The target is a STAS/SEC14 domain-containing protein from Bacteroidota. The site of interest is a helical surface that mixes charged, polar and hydrophobic side chains, and the binder is a nanobody of 112 residues.

Target sequence: MKTVFEEDYLICHFDEESKVLHHIWKDKAKGDNFRKGLLKVYDTYIALKKDHPGLHWLADTRKLSVLPLADQQWLDDTWNELLFVQAGVKTHAVIIGDDAFAKYAMEKFKNTMNKRYASQQIKLETFVDEREAYDWFKKLNREG

Starting nanobody: EVQLVESGGGLVQAGGSLRLSCVASGIDFDDIFLAWYRQPPGNERDWVATILLVSPQYADSVKGRFTVSRDNAKNTLYLQMNSLEPEDTATYYCWDLLNPIWGQGTLVTVSS

In silico complex, binder last:
């Protein structure tokens, strides 16, 4: 596992063995830092994908605060298209907090994204710990 | 406040070349996240190209013909368009991915 970049609001690792681009939000991720952080991970993904087909996307959101409505709208209107259509991310995991509300909200989001982007054949899953996410990616690597 | 001004459009014959410019103000040099879109007459806007910090990306219809570049000292994004086809006729827009706003655009007309 290699650190590709680090900010005071976000750290991004590349695990070449598992083929995972893994970003971890810190508690300072707000406003412009949130969108900038995602766009930096996107830039890194595009650069790495050339040499690493099947590269997986892993987001650790456990320290990410509740996003303002404007950022939620930006995710819907701008980001999801960049990610799933333009970058062509096929396999995406999110690590969430271990509480009932976070699980319910993320399950609803997961179902909405899988339906909206069905033609892109994406696999989006949620986990409460990092080990489970990496086990899932290792399974995907054996099948493909 | 972010402001984007496109220029460099004009009339060009098929097979020709043109370079568009997008001058951005109110953007930090370290935070340039810009894209080119185009709107053909009577149609919706289509994505053309994205330039982030390192990795440009292109729509399939322009790959190999169009190249994005930037000059951070001038806060300017460029679109070099080669081997132009009549289908490339459109108003070309620069667009800020962080805070989406549209400029007036610059018209490119490619004659057969």
């Amino acid at each position: 596992m290699k650190t590709v970049f680090e900010e005071d609001y976000l750290i991004c690792h590349f695990d070449e063995e598992s083929k995972v681009l893994h970003h971890i939000w810190k508690d300072k991720a707000k406003g412009d830092n949130f969108r900038k952080g995602l766009l930096k991970v996107y830039d890194t993904y595009i650069a790495l994908k050339k040499d690493h087909p099947g590269l997986h996307w892993l987001a650790d959101t456990r320290k990410l605060s509740v996003l303002p409505l404007a950022d939620q709208q930006w995710l819907d209107d701008t980001w999801n298209e960049l990610l799933f259509v333009q970058a062509g991310v096929k396999t995406h995991a999110v690590i969430i907090g271990d509480d009932a509300f976070a699980k319910y909200a993320m399950e609803k989001f997961k179902n909405t994204m899988n339906k909206r982007y069905a033609s892109q054949q994406i696999k989006l899953e949620t986990f409460v710990d990092e080990r489970e996410a990496y086990d899932w990616f290792k399974k995907l690597n054996r099948e493909g | 406040e972010v402001q984007l001004v496109e220029s460099g459009g004009g009339l060009v014959q098929a097979g020709g070349s043109l370079r568009l410019s997008c001058v951005a103000s109110g953007i930090d040099f370290d935070d340039i996240f810009l894209a080119w879109y185009r709107q053909p007459p009577g149609n919706e806007r289509d994505w053309v190209a994205t330039i982030l910090l390192v990795s440009p990306q292109y729509a399939d219809s322009v790959k190999g013909r169009f190249t994005v570049s930037r000059d951070n000292a001038k806060n300017t994004l460029y679109l070099q368009m080669n081997s132009l086809e009549p289908e490339d006729t459109a108003t070309y827009y620069c667009w800020d991915l962080l805070n989406p706003i549209w400029g007036q655009g610059t018209l490119v007309t490619v004659s057969s």

Residues are numbered sequentially along each chain, without an antibody numbering scheme. All structures here are modeled, and their consequences for binding are estimates that no experiment has checked.

At the start, the nanobody's CDR1 loop meets target Lys36 and Leu39, while CDR2 lies along target Lys40, Tyr42, Asp43 and Ile46. CDR3 reaches target Arg35, Lys36, Leu39 and Trp74, and framework Trp47 rests on target Gln86. Each candidate is made from the best design so far, called the template, and is judged against it. Substitutions always refer to the binder.

The first candidate carries Q57L in CDR2, where Gln57 touches target Ile46 and hydrogen bonds to Tyr42 and the backbone of Gln86. Predicted affinity is higher, and Q57L enters the template. Leu57 gives up those hydrogen bonds and lies against Ile46 and Gln86, while binder Pro100 gains contact with target Thr78. A nonpolar side chain probably suits the surface around Ile46 better than an amide does.

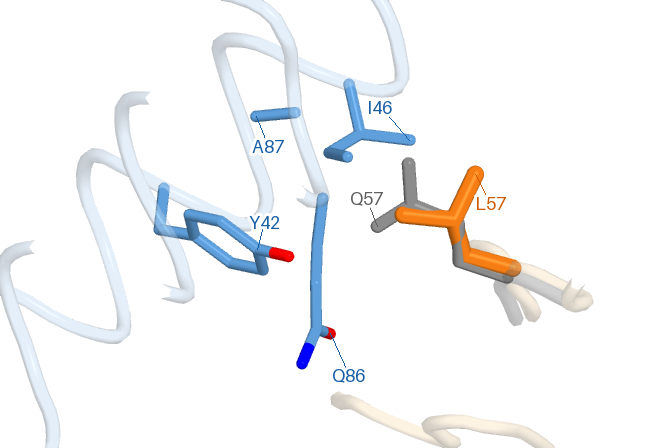
Q57L beside target Tyr42, Ile46 and Gln86, with the old side chain gray, the new one orange and target residues blue. Throughout, dashed lines are the polar contacts of just the one model drawn; the text goes by what most predictions agree on, which may be fewer bonds.

N99L replaces a CDR3 asparagine that only grazes target Asp32 and Arg35. This candidate underperforms in silico. Leu99 makes a backbone hydrogen bond to Arg35, but neighboring Pro100 loses target Trp74 and Thr78, suggesting an unfavorable shift of the loop.

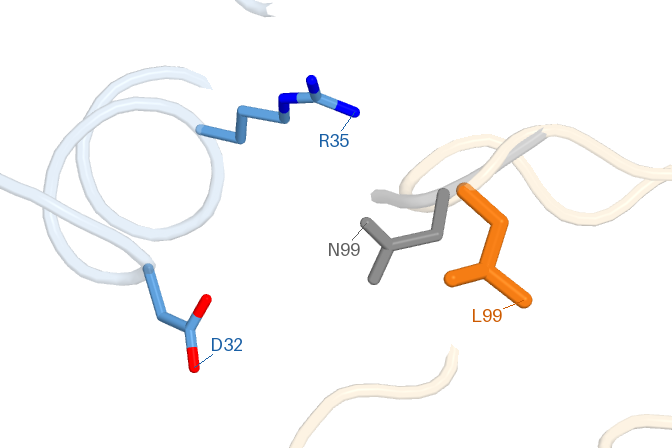
N99L near target Asp32 and Arg35.

V54E and L98W come together. Val54 contacts target Asp43 and bonds to it through the backbone; Leu98 lies against target Arg35, Lys36 and Leu39, with a backbone hydrogen bond to Arg35. Predicted binding is sharply reduced. The model finds no reliable placement for the nanobody, so there are no new contacts to read. Glutamate might repel Asp43, or tryptophan might be too bulky, but neither can be singled out.

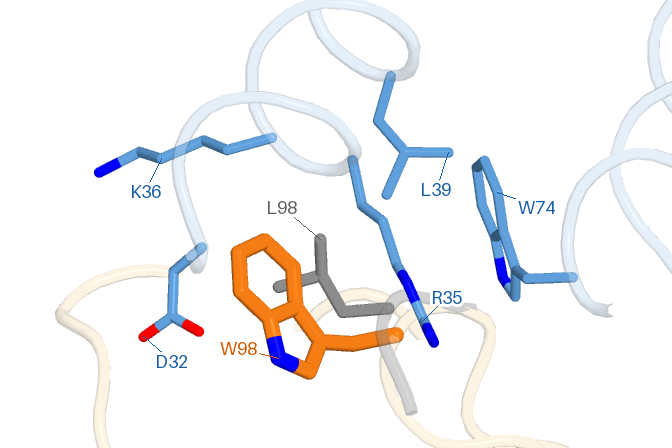
L98W among target Arg35, Lys36, Leu39 and Trp74.

The next candidate combines L52S and N99W. Leu52 sits against target Tyr42 and Asp43, whereas Asn99 has only its glancing contacts. Predicted affinity is lower. Ser52 hydrogen bonds to Asp43, Trp99 meets target Arg35 and binder Phe33 reaches Asp43, but position 52 leaves Tyr42 and Pro100 leaves target Thr78. The new contacts may not repay the lost packing.

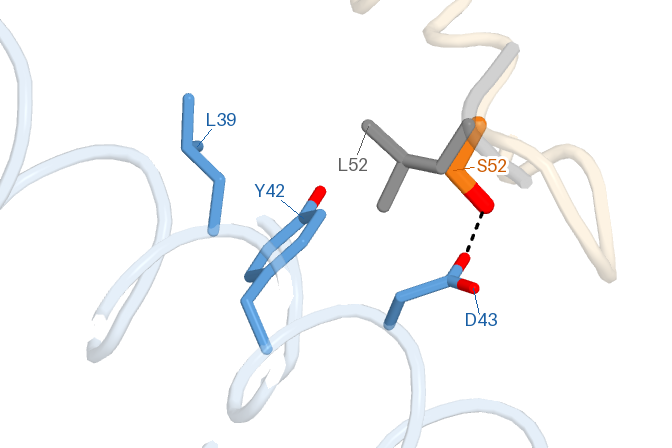
L52S beside target Leu39, Tyr42 and Asp43.

F33L alters the CDR1 phenylalanine that rests on target Leu39 and Lys40. The result is much lower predicted affinity. Leu33 keeps only Leu39, and binder Pro100 again separates from target Thr78. Leucine is still hydrophobic, so the size or flat shape of the ring is probably what matters.

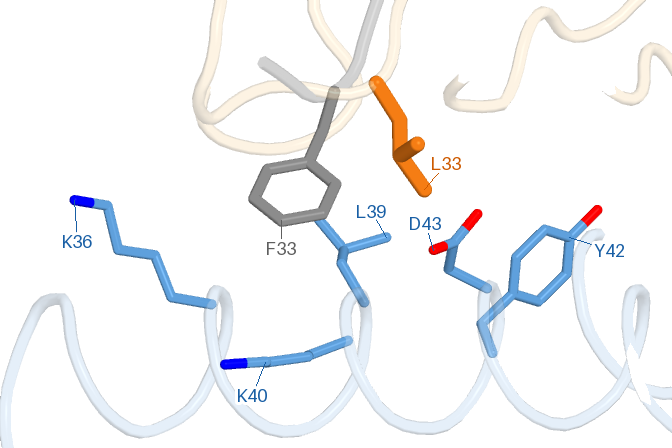
F33L with target Lys36, Leu39, Lys40 and Asp43.

F33D changes the same ring and is paired with P100F, at the proline touching target Trp74 and Thr78. In silico, the pair underperforms badly, and no trustworthy complex emerges. Burying a charge against target Leu39 would plausibly be costly, although replacing the proline could also disturb CDR3.

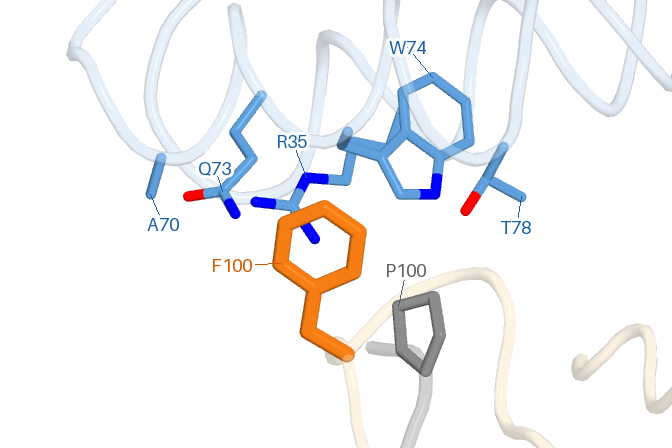
P100F near target Gln73, Trp74 and Thr78.

L98F puts a ring in place of the leucine lying across target Arg35, Lys36 and Leu39. Predicted binding is greatly reduced. Yet Phe98 retains those partners and adds both contact with target Asp32 and a backbone hydrogen bond to Trp74. The contacts do not explain the loss, a reminder that touching more of the target need not mean fitting it better.

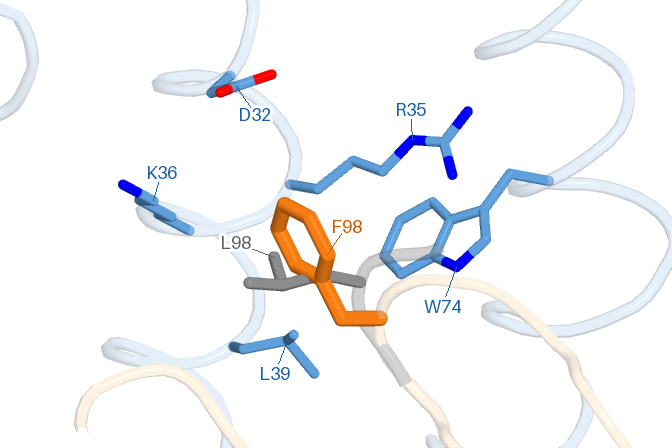
L98F among target Asp32, Arg35, Lys36, Leu39 and Trp74.

T50K and L57F both face target Gln86: Thr50 hydrogen bonds to it in the template, and Leu57 lies against it and Ile46. This combination has far lower predicted affinity. The binder's new Lys50 still bonds to Gln86, but Phe57 touches only Ile46, and binder Trp47 loses its own hydrogen bond to Gln86. Either larger side chain could be crowding this corner.

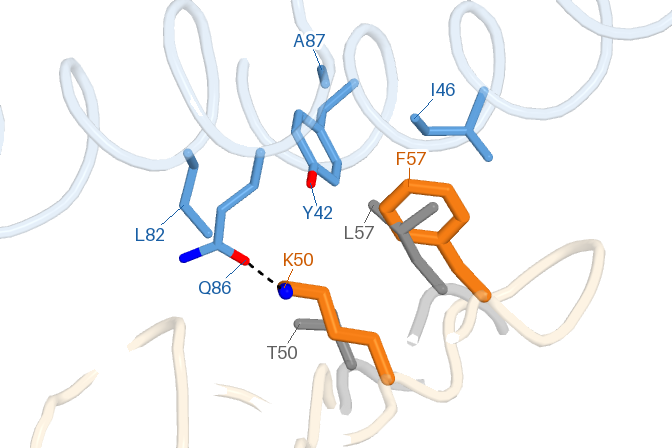
T50K and L57F near target Tyr42, Ile46 and Gln86.

F33Y and V54I are conservative substitutions, at the ring on target Leu39 and Lys40 and the valine on target Asp43. Predicted binding is essentially unchanged, so the template stays. Ile54 keeps the Asp43 contacts and reaches target Ala47. Tyr33 holds only Leu39, and Pro100 loses target Thr78. The same losses accompany F33L, which hints that the aromatic ring matters more than those contacts, although Ile54 could be masking a cost.

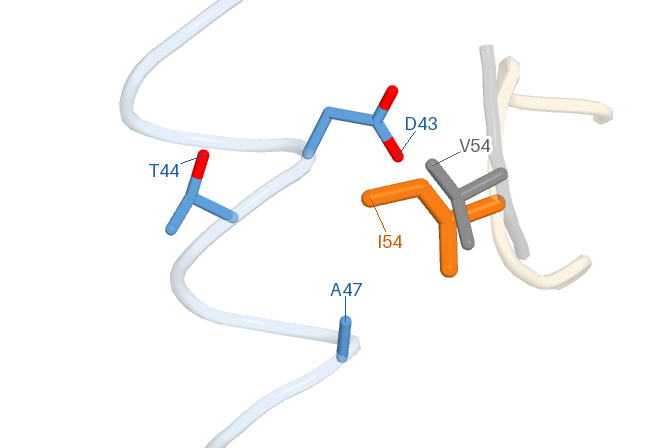
V54I beside target Asp43, Thr44 and Ala47.

L53G removes a CDR2 side chain that leans on target Asp43 in the template. Predicted binding is reduced. Gly53 hardly reaches Asp43, and neighboring Val54 loses both its packing and its backbone hydrogen bond there. Glycine allows many backbone conformations and may loosen the loop.

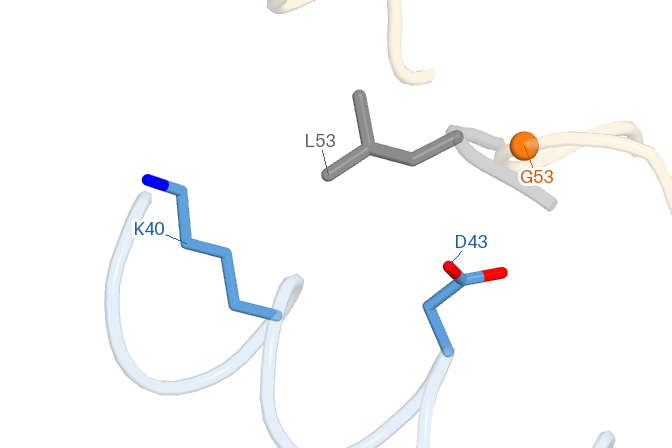
L53G near target Lys40 and Asp43.

L53P and V54I change adjacent residues that both contact target Asp43. This candidate outperforms the template by a wide margin in silico, and both substitutions are carried forward. Pro53 and Ile54 preserve the Asp43 contacts, Ile54 adds target Ala47, and binder Ser55 gains a backbone hydrogen bond to Asp43, although Thr50 loses its bond to target Gln86. Proline restricts the backbone and may hold CDR2 in a suitable shape. It is not tested alone here, however, so the credit belongs to the pair.

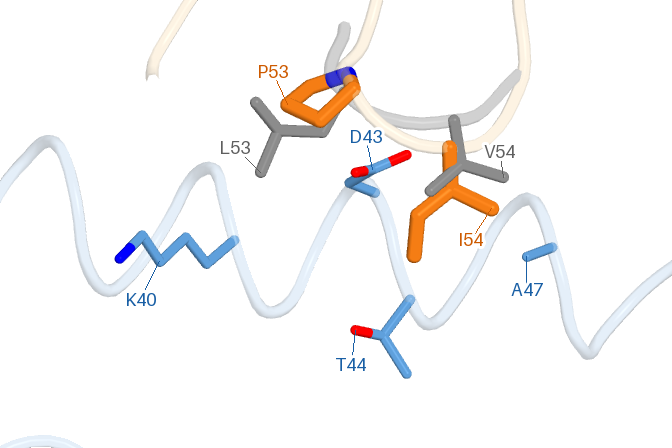
L53P and V54I with target Lys40, Asp43, Thr44 and Ala47.

In CDR3, N99T and P100E replace an asparagine that skims target Arg35 and the proline on target Trp74 and Thr78. Predicted binding is improved, and both join the template. Thr99 has no persistent target contact, while Glu100 stays against Trp74 and hydrogen bonds to Thr78. Binder Ser55 also gains a hydrogen bond to target Asp43 and contact with Ile46. Glutamate may suit this spot by offering both a nonpolar stem and a polar tip, though Thr99 could contribute through loop shape.

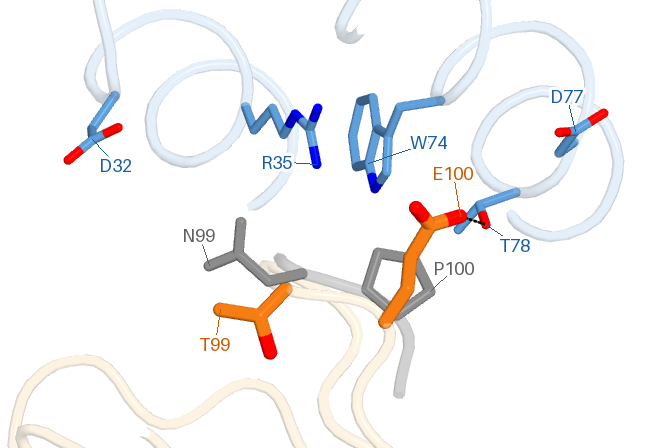
N99T and P100E near target Arg35, Trp74, Asp77 and Thr78.

F33L returns alongside L97I. Phe33 now touches target Lys36 and Leu39, and Leu97 sits against target Leu39 and Leu82, with a backbone hydrogen bond to Trp74. Predicted affinity is much lower. Ile97 keeps its predecessor's contacts, but Leu33 loses Lys36. Binder Ser55 gives up target Ile46 and a bond to Asp43 while bonding to target Lys50, and Ile54 regains target Ala47. Since F33L is harmful alone in the earlier template, it may account for the result, leaving the effect of L97I uncertain.

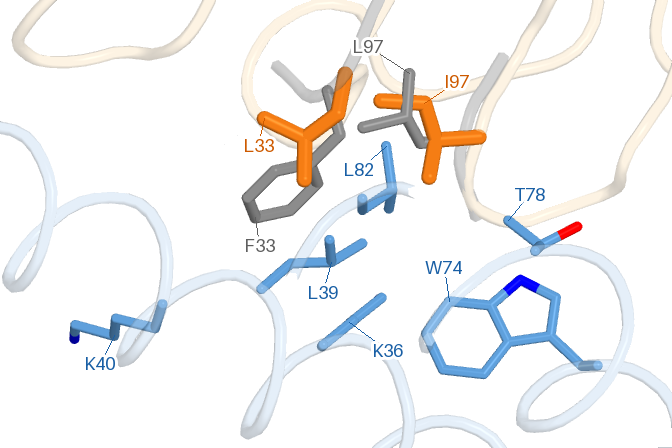
F33L and L97I among target Lys36, Leu39, Trp74 and Leu82.

L97K introduces a charge where leucine meets target Leu39 and Leu82. The candidate underperforms severely in silico, with no dependable bound arrangement. The likely reason is that these hydrophobic neighbors cannot compensate lysine for the water it would have to shed.

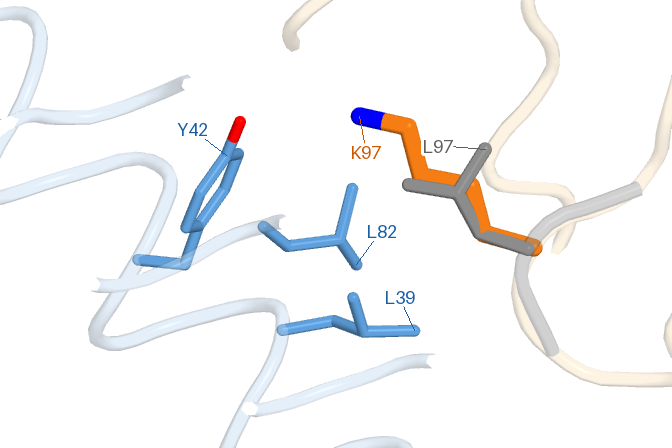
L97K beside target Leu39, Tyr42 and Leu82.

S55A removes the hydroxyl from a serine that touches target Ile46 and hydrogen bonds to Asp43 and the backbone of Ala47. Predicted affinity is about the same, and the template keeps serine. Ala55 retains the backbone hydrogen bond to Asp43 and rests against Ile46 and Ala47. The hydroxyl seems to add little, perhaps because its bonds merely replace those it would make with water.

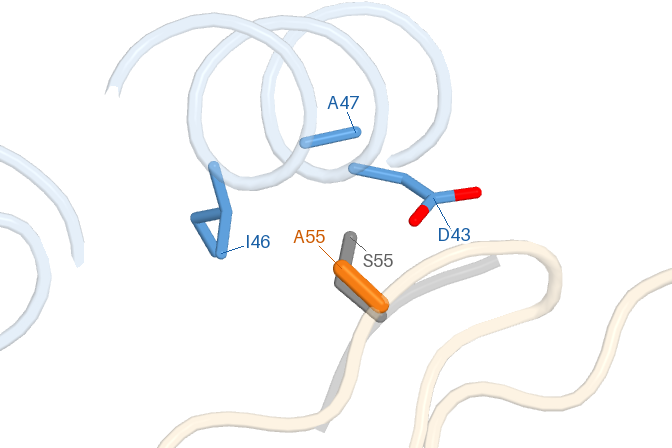
S55A with target Asp43, Ile46 and Ala47.

L97H and E100N alter the leucine on target Leu39 and Leu82 and the glutamate on target Trp74 and Thr78. Together they leave predicted binding strongly reduced. His97 keeps the same partners, but Asn100 has no lasting contact, and binder Ser55 loses target Ile46 and a hydrogen bond to Asp43. A polar ring between leucines, the lost contacts at position 100, or both could be responsible.

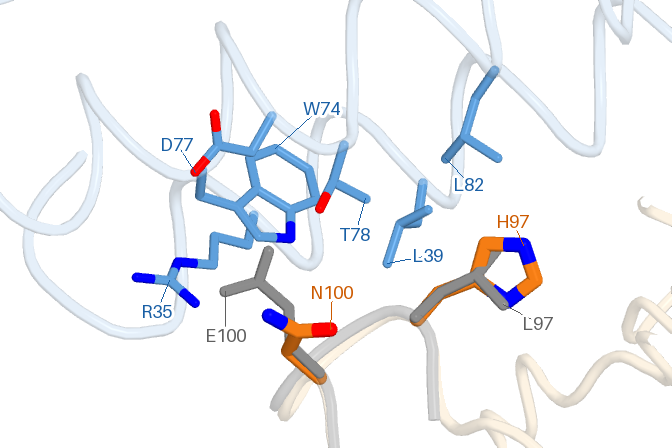
L97H and E100N near target Leu39, Trp74, Thr78 and Leu82.

The best design overall carries L53P, V54I, Q57L, N99T and P100E. Its predicted affinity is far higher than that of the starting nanobody, and its interface is modeled with confidence.

Final nanobody: EVQLVESGGGLVQAGGSLRLSCVASGIDFDDIFLAWYRQPPGNERDWVATILPISPLYADSVKGRFTVSRDNAKNTLYLQMNSLEPEDTATYYCWDLLTEIWGQGTLVTVSS

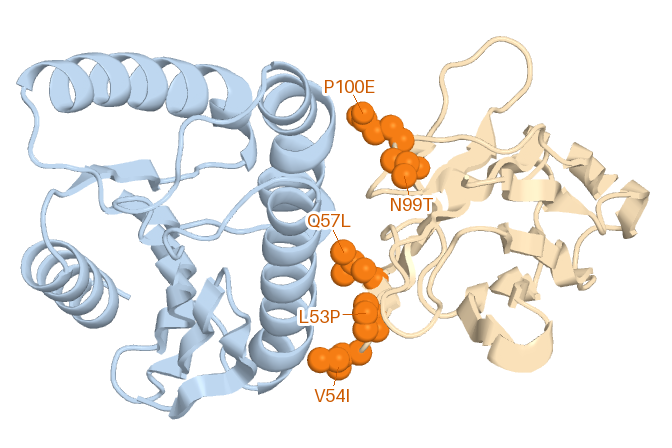
The final complex, with the target pale blue, the binder pale orange and the side chains that differ from the start as orange spheres.

The predictions favor a binder that surrounds target Leu39 with well-fitted hydrophobic side chains: an aromatic ring at position 33 and leucines at 97 and 98. In CDR2, they favor Leu52 against target Tyr42, Leu57 against target Ile46 and Gln86, and the Pro53 and Ile54 pair, with backbone hydrogen bonds from positions 54 and 55 to target Asp43. Either serine or alanine serves at 55. Thr99 and Glu100 are favored together, with the glutamate meeting target Trp74 and Thr78. Binder Trp95 on Thr78, and framework Tyr37 and Trp47 on target Gln86, complete the modeled interface, though no candidate varies them.

The predictions argue against leucine at 33 or 99, lysine at 97, a bulky ring at 98 and glycine at 53. Evidence from paired substitutions is less certain, but cautions against acidic residues at 33 and 54, serine at 52, histidine at 97 with asparagine at 100, and enlarging 50 and 57 together. At this site, side-chain fit and loop shape appear to matter more for predicted binding than simply adding contacts.